Biochemist: The target is the transcriptional repressor NrdR from Corynebacterium kroppenstedtii: MFCPFCHHPQSRVIDSRTVENGFVTRRRRQCTKCHGRFTTVEKSVLLVEKRNGVTEDFSKDKLIRGVRRACQGRNVSDDALKLLAQEVEIDLRAQGGSRVNSNDVGLAVLEPLRKLDEVAYMRFASVYKSFSSMEDFEREITEFKARRSQ

The starting design is an 88-residue minibinder: MKISKKEAIKLLKEEIKKGFDLKKVKEIIKAQDETNRQILQFAFIQYVSMPDLKNEEFKEYKEKLEKAVLDDDYDEFDKLIYSFFGYD

Structure prediction before any mutation:
Amino acid sequence: MFCPFCHHPQSRVIDSRTVENGFVTRRRRQCTKCHGRFTTVEKSVLLVEKRNGVTEDFSKDKLIRGVRRACQGRNVSDDALKLLAQEVEIDLRAQGGSRVNSNDVGLAVLEPLRKLDEVAYMRFASVYKSFSSMEDFEREITEFKARRSQ
Amino acid sequence: MKISKKEAIKLLKEEIKKGFDLKKVKEIIKAQDETNRQILQFAFIQYVSMPDLKNEEFKEYKEKLEKAVLDDDYDEFDKLIYSFFGYD
Repeated sequence: MFCPFCHHPQSRVIDSRTVENGFVTRRRRQCTKCHGRFTTVEKSVLLVEKRNGVTEDFSKDKLIRGVRRACQGRNVSDDALKLLAQEVEIDLRAQGGSRVNSNDVGLAVLEPLRKLDEVAYMRFASVYKSFSSMEDFEREITEFKARRSQ
Repeated sequence: MKISKKEAIKLLKEEIKKGFDLKKVKEIIKAQDETNRQILQFAFIQYVSMPDLKNEEFKEYKEKLEKAVLDDDYDEFDKLIYSFFGYD
């Protein structure tokens, strides 16, 4: 790692902390030449390939924004959304890759969200599930109507 | 009997205001050709599952979604639904 002050290629780690459920390591370093101290962040790569072919880093904040919209008018805390996003990230990484498509992200939200709030689940799932038959449509609407009556 | 997509949307909105009857909703959707049935099924779910909030973001989303359905703009329809709730 090049020193940001003098560009010397060597530094020693003086402190190291793991954050983000072990996916990110934050290190405090000291240059072996100029003795300047600086911080580096090491993270495992998780990329999302969007439907338009563009690739971007996986973002828990972006995921939370979308799920929060599905939770509008529901009693779901921000802490619950953060835990859901952590579960989704763990699941996506466990699928064995540093790269997923955007549809895989949406599908990975479904079961955690269903456990959290069934109404928010139905709003979100309607985007990612195919309703190719009137029976599928009828089932979803019947469940929703029964939930509103309760 | 076939009805226009515009008329179907009008009838579905009226049914939503009344607390909708599933049998009537199915009849309105079945009066569409196959391509329009799937789009109207999705749009109906979006309308009934989302509260009528005064949030400008939701109003704008619903308006753009309806316009995309009416204009047969399937690319805009897909873009809207995936970008609003998640990763596009």

How does it sit?

Structural biologist: Binder helices 2 and 3 cover a hydrophobic face around the target's Phe131, Met134, Phe137 and Ile141. Helix 5 lies against the target's Arg69, Ala70 and Val127, and the tail reaches its Val48, Leu63 and Val105. All structures and binding changes here are computed, not measured. The best design so far serves as the template for each mutant.

Biochemist: Binder Phe44 packs against the target's Phe137 and Ile141, while Gly86 grazes its Lys62, Gly66 and Tyr128. Would F44I with G86L bind any differently from the template?

Structural biologist: Yes, more weakly, by prediction, and no reliable pose emerges. Losing the ring or crowding the glycine's space could be responsible.

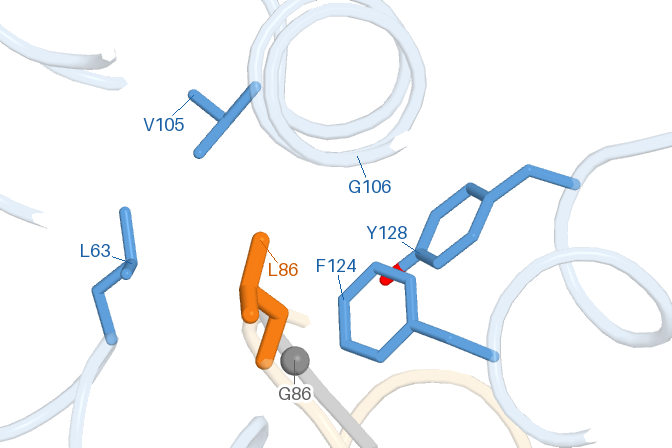
G86L near the target's Leu63, Val105 and Tyr128, with the old side chain gray, the new one orange and target residues blue. Dashes in these pictures mark polar contacts in a single prediction; the text counts only contacts that most of the models share.

Biochemist: Would Q41N, S49D and F84Q be a step backward? Binder Gln41 rests on the target's Met134 and Phe137, Ser49 on its Arg123 and Phe144, and Phe84 on its Arg69.

Structural biologist: No, the prediction is more like standing still. Asn41 and Asp49 make little contact, but Gln84 keeps a backbone hydrogen bond to the target's Arg69. The pose shifts, bringing binder Leu40 onto the target's Phe131 and Phe137, which may compensate.

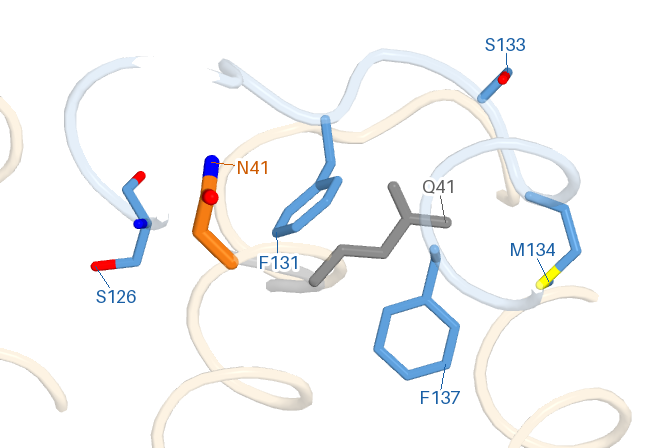
Q41N beside the target's Phe131, Met134 and Phe137.

Biochemist: Binder Phe42 lies on the target's Ser126 and Val127, and Met50 brushes its Arg123. Are F42L and M50A worth it?

Structural biologist: Probably, yes. A gain in binding is predicted, so this becomes the template. Leu42 and Gln41 now pack against the target's Phe131, while Ala50 has no lasting contact. Smaller side chains may let helix 3 settle better, though neither substitution is tested alone.

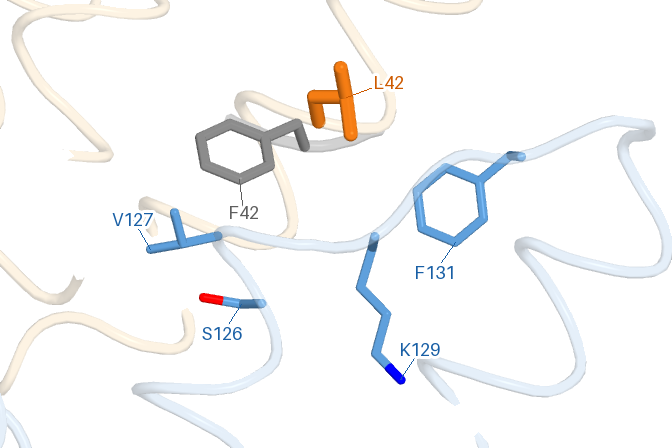
F42L among the target's Ser126, Val127 and Phe131.

Biochemist: Binder Gln41 now sits on the target's Phe131 and Phe137. Does Q41F reduce affinity?

Structural biologist: Yes, predicted affinity falls. The ring adds the target's Ile141, but binder Leu42 loses Phe131 and Gln46 loses a hydrogen bond to the Ser126 backbone. This ring seems to fit at its neighbours' expense.

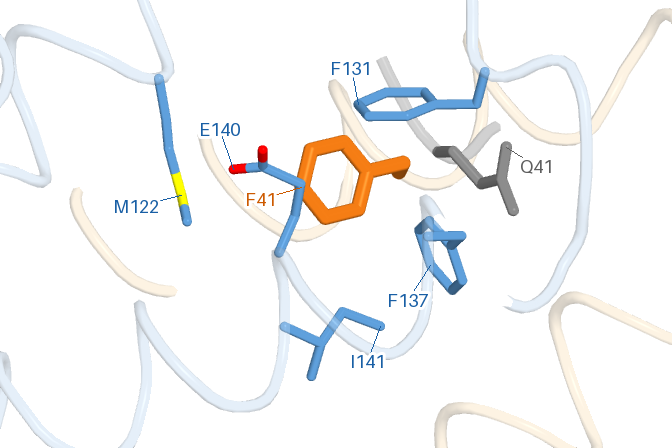
Q41F near the target's Phe131, Phe137 and Ile141, with the old binder laid onto the new pose.

Biochemist: Binder Ile81 touches the target's Val127, Phe85 its Arg69, Ala70 and Val127, and Tyr87 a pocket including its Phe58, Leu63 and Val105. Would I81Y, F85Q and Y87Q change binding?

Structural biologist: Yes, it is modelled as far weaker, with no dependable pose. Glutamines probably cannot replace aromatic rings on those nonpolar surfaces, although Tyr81 may share the blame.

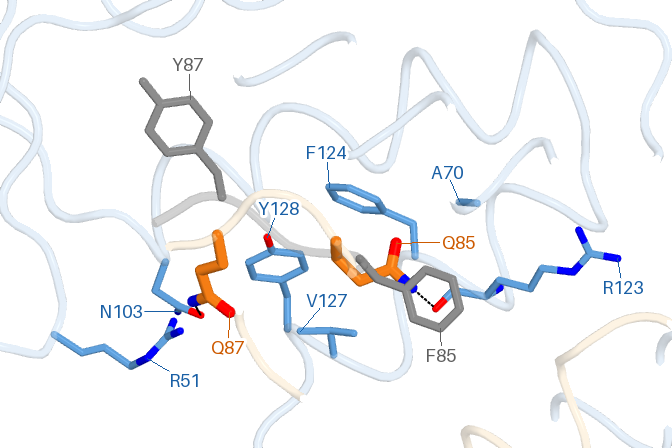
Y87Q and F85Q near the target's Arg51, Ala70, Phe124 and Tyr128.

Biochemist: Would Q38E, L53N and K54P set us back? Binder Gln38 skims the target's Ser130 and Phe131, Leu53 packs against its Gln72, and Lys54 has no steady partner.

Structural biologist: No, a step forward is predicted, and all three enter the template. Glu38 packs against the target's Ser132, while Asn53 and Pro54 graze its Gln72. Proline may stiffen the loop, but the credit cannot be divided.

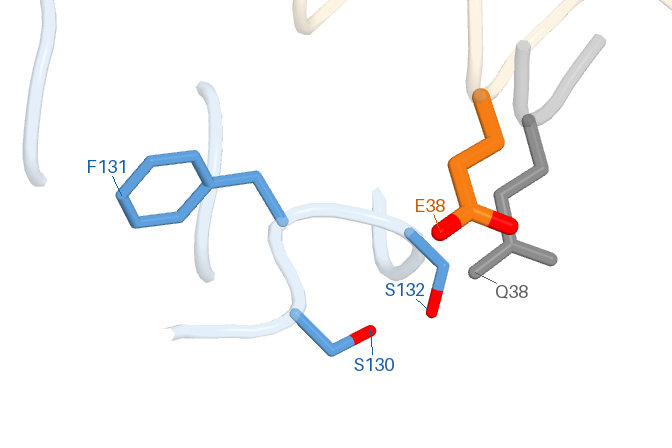
Q38E beside the target's Ser130, Phe131 and Ser132.

Biochemist: Binder Phe20 covers the target's Ile141 and Lys145, and Leu42 its Ser126 and Phe131. Are F20H and L42P worthwhile?

Structural biologist: Not for binding; no change is expected. His20 packs against the target's Phe144 and Lys145, while Pro42 only brushes Phe131. Binder Ile45 gains the target's Ile141, perhaps offsetting the losses.

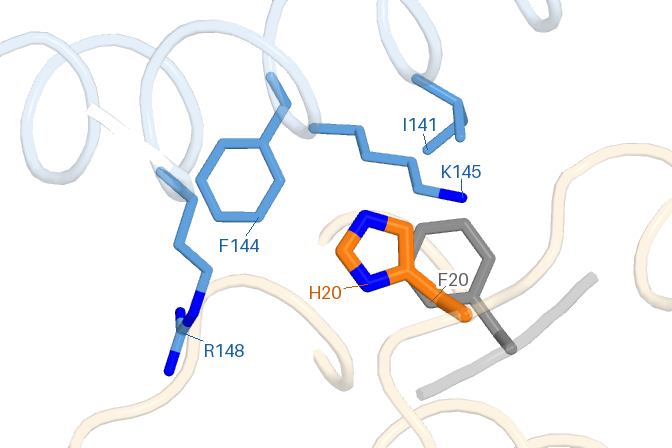
F20H near the target's Ile141, Phe144 and Lys145.

Biochemist: Does L42I alone lower affinity, with that leucine on the target's Ser126 and Phe131?

Structural biologist: No, predicted affinity stays about the same. Ile42 hardly reaches the target's Ser126, but binder Ile45 picks it up. Leucine's particular packing appears dispensable.

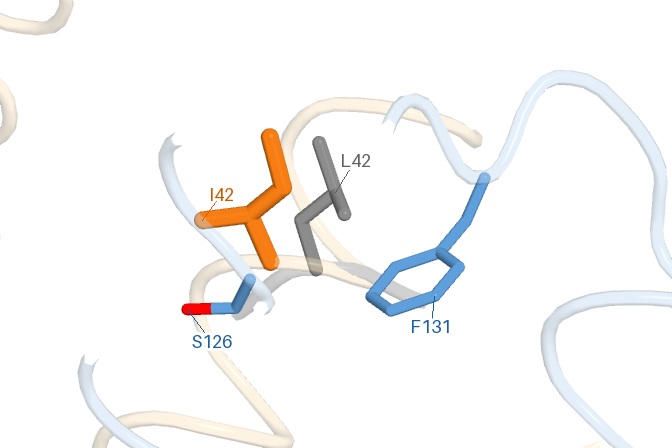
L42I beside the target's Ser126 and Phe131.

Biochemist: Binder Gln41 rests on the target's Phe137, Ala50 grazes its Arg123, and Phe84 holds its Arg69. Would Q41I, A50L and F84Y bind differently?

Structural biologist: Yes, more weakly in the model. Ile41 adds the target's Phe131, while Leu50 and Tyr84 keep the old contacts. Binder Glu57 and Tyr82 lose some packing, but no single culprit stands out.

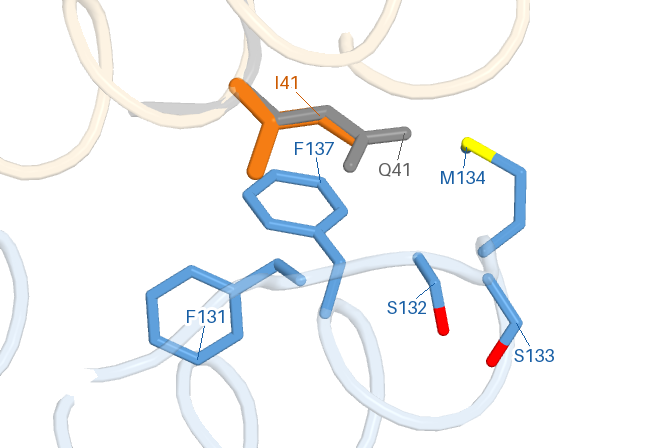
Q41I near the target's Phe131, Met134 and Phe137.

Biochemist: Would Q41W be a step backward from glutamine on the target's Phe137?

Structural biologist: No, it is predicted to hold level. Trp41 reaches the target's Met134 and Ile141, while binder helix 2 loses packing on Met134 and Phe137. That looks like an even trade, and suggests size alone doesn't explain the phenylalanine result.

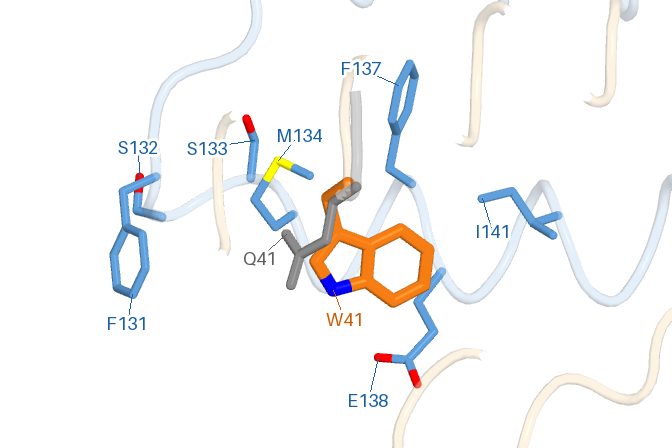
Q41W among the target's Met134, Phe137 and Ile141.

Biochemist: What about F20K, K26R and E38Q? Binder Phe20 lies on the target's Ile141 and Lys145, Lys26 meets its Met134 and forms a salt bridge with Glu138, and Glu38 touches its Ser132. Worth it?

Structural biologist: Probably not; binding is predicted to fall. Arg26 preserves the lysine's contacts, but Lys20 barely meets the target's Lys145 and Gln38 lets go. Those losses seem the likelier causes, especially with a positive charge replacing a ring beside lysine.

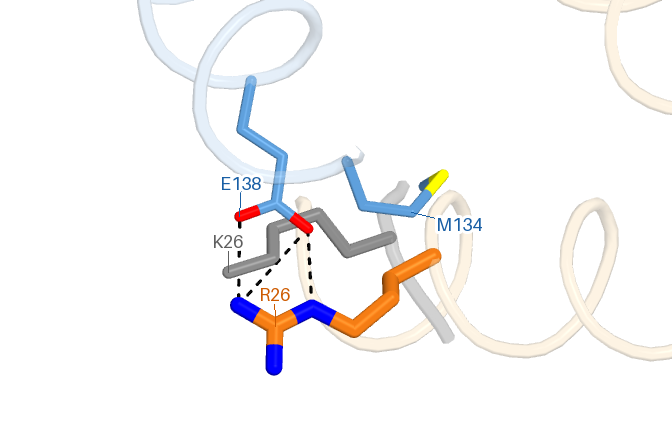
K26R beside the target's Met134 and Glu138.

Biochemist: Binder Val48 packs against the target's Phe144, and Pro54 skims its Gln72. Do V48F and P54K cost affinity?

Structural biologist: Yes, a large drop is predicted. Phe48 adds the target's Met122 and Ile141, but binder Leu22 loses Ile141, Ile29 loses Phe137, and Lys54 has no stable contact. The ring may pry helix 2 out of place, and losing the proline could also matter.

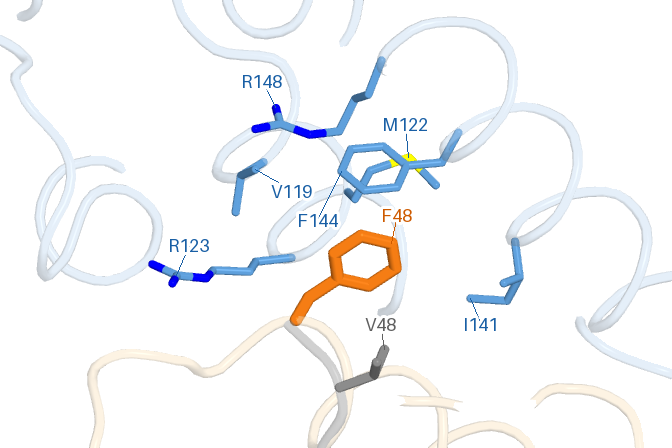
V48F among the target's Met122, Ile141 and Phe144.

Biochemist: Binder Phe85 sits against the target's Arg69, Ala70, Arg123 and Phe124. Would F85E alter binding?

Structural biologist: Yes, it is computed to be much weaker. Glu85 instead forms a salt bridge with the target's Arg51 and a hydrogen bond with its Tyr128, while binder Phe84 loses its bond to Arg69. Those polar gains apparently cannot repay the loss of the ring's packing.

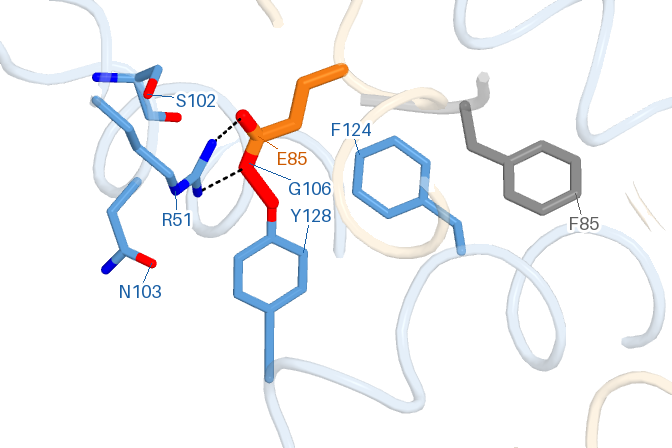
F85E near the target's Arg51, Ser102 and Tyr128, with the old binder laid onto the new pose.

Biochemist: Binder Ala50 just brushes the target's Arg123. Would A50E be a setback?

Structural biologist: Yes, predicted binding worsens. Glu50 finds no steady partner despite the nearby arginine. The pose shifts, and binder Gln41 leaves the target's Phe137. An unpaired charge may be unwelcome here, though the contacts don't show why the binder moves.

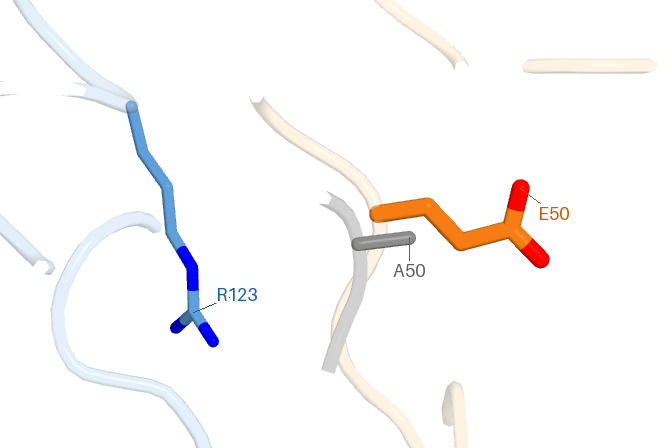
A50E near the target's Arg123.

Biochemist: Binder Ile45 packs against the target's Met122, Phe131 and Phe137, with Pro54 still grazing its Gln72. Are I45M and P54Y worth making?

Structural biologist: Probably not; weaker binding is expected. Met45 only skims the target's Ser126, and Tyr54 makes no lasting contact. Compact isoleucine may fill that patch better than flexible methionine, but the loop changes too.

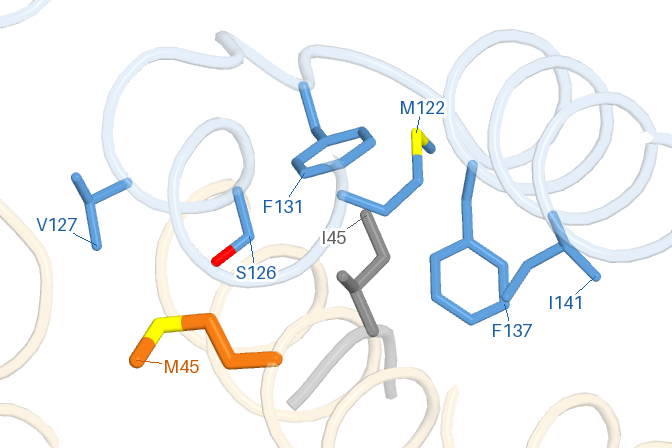
I45M among the target's Met122, Ser126, Phe131 and Phe137.

Biochemist: Binder Ser49 packs against the target's Phe144 and hydrogen-bonds through its backbone to Arg123. Does S49V reduce affinity?

Structural biologist: No, the model leaves it essentially as is. Val49 keeps both contacts and adds packing on the target's Arg123. Binder Gln46 loses its bond to that residue's backbone, which may cancel the gain.

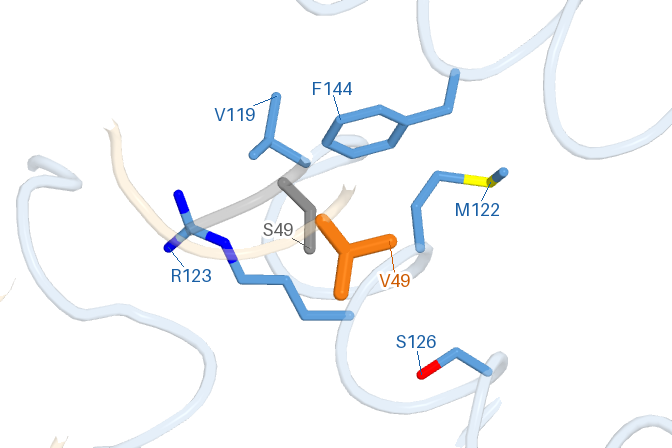
S49V beside the target's Arg123 and Phe144.

Biochemist: And would S49T, replacing the same serine by the target's Arg123 and Phe144, bind any differently?

Structural biologist: Yes, more strongly, by prediction, so it joins the template. Thr49 makes the same contacts as valine, yet binder Gln46 keeps its bond to the target's Arg123 backbone. Threonine may offer extra packing while retaining a hydroxyl suited to partly polar surroundings.

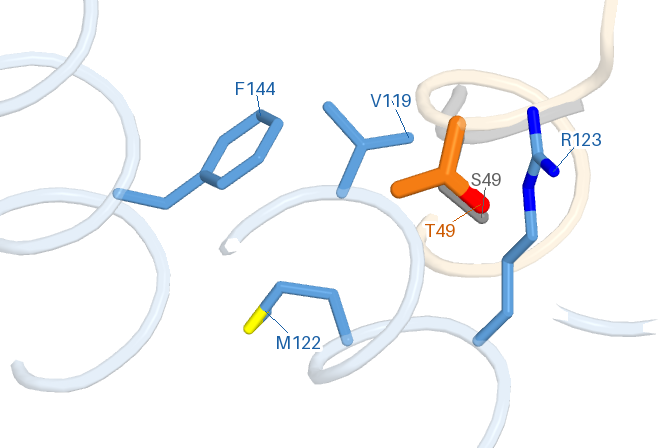
S49T beside the target's Met122, Arg123 and Phe144.

Biochemist: Which design comes out best?

Structural biologist: That one, carrying Q38E, F42L, S49T, M50A, L53N and K54P. It is predicted to bind far better than the start, with a confidently modelled interface. Its sequence is: MKISKKEAIKLLKEEIKKGFDLKKVKEIIKAQDETNREILQLAFIQYVTAPDNPNEEFKEYKEKLEKAVLDDDYDEFDKLIYSFFGYD

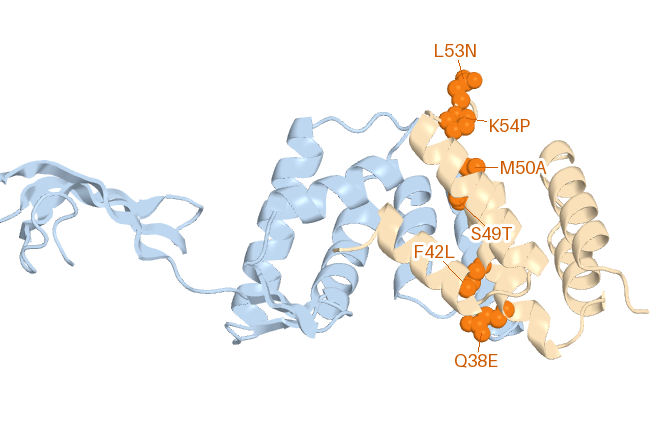
The final complex, with the target pale blue, the binder pale orange and side chains that differ from the start as orange spheres.

Biochemist: So what does this target want from a binder?

Structural biologist: The predictions favor covering two regions. On the target's face from Phe131 to Lys145, they favor hydrophobic binder residues such as Phe44 and Ile45, a compact Val48 and a ring at position 20, with Lys26 pairing with the target's Glu138. At the other region, they favor binder Phe85 against the target's Ala70 and Phe124, and Tyr87 in the pocket by its Leu63 and Val105. Of these, only Phe85 is tested alone.

Around that core, the models favor threonine at binder position 49, a modest aliphatic residue at 42, alanine at 50, and Glu38, Asn53 and Pro54 as a group. They argue against glutamate at 50 or 85, phenylalanine at 41 and probably bulk at 48. Above all, they disfavor side chains that win contacts by displacing those of their neighbours.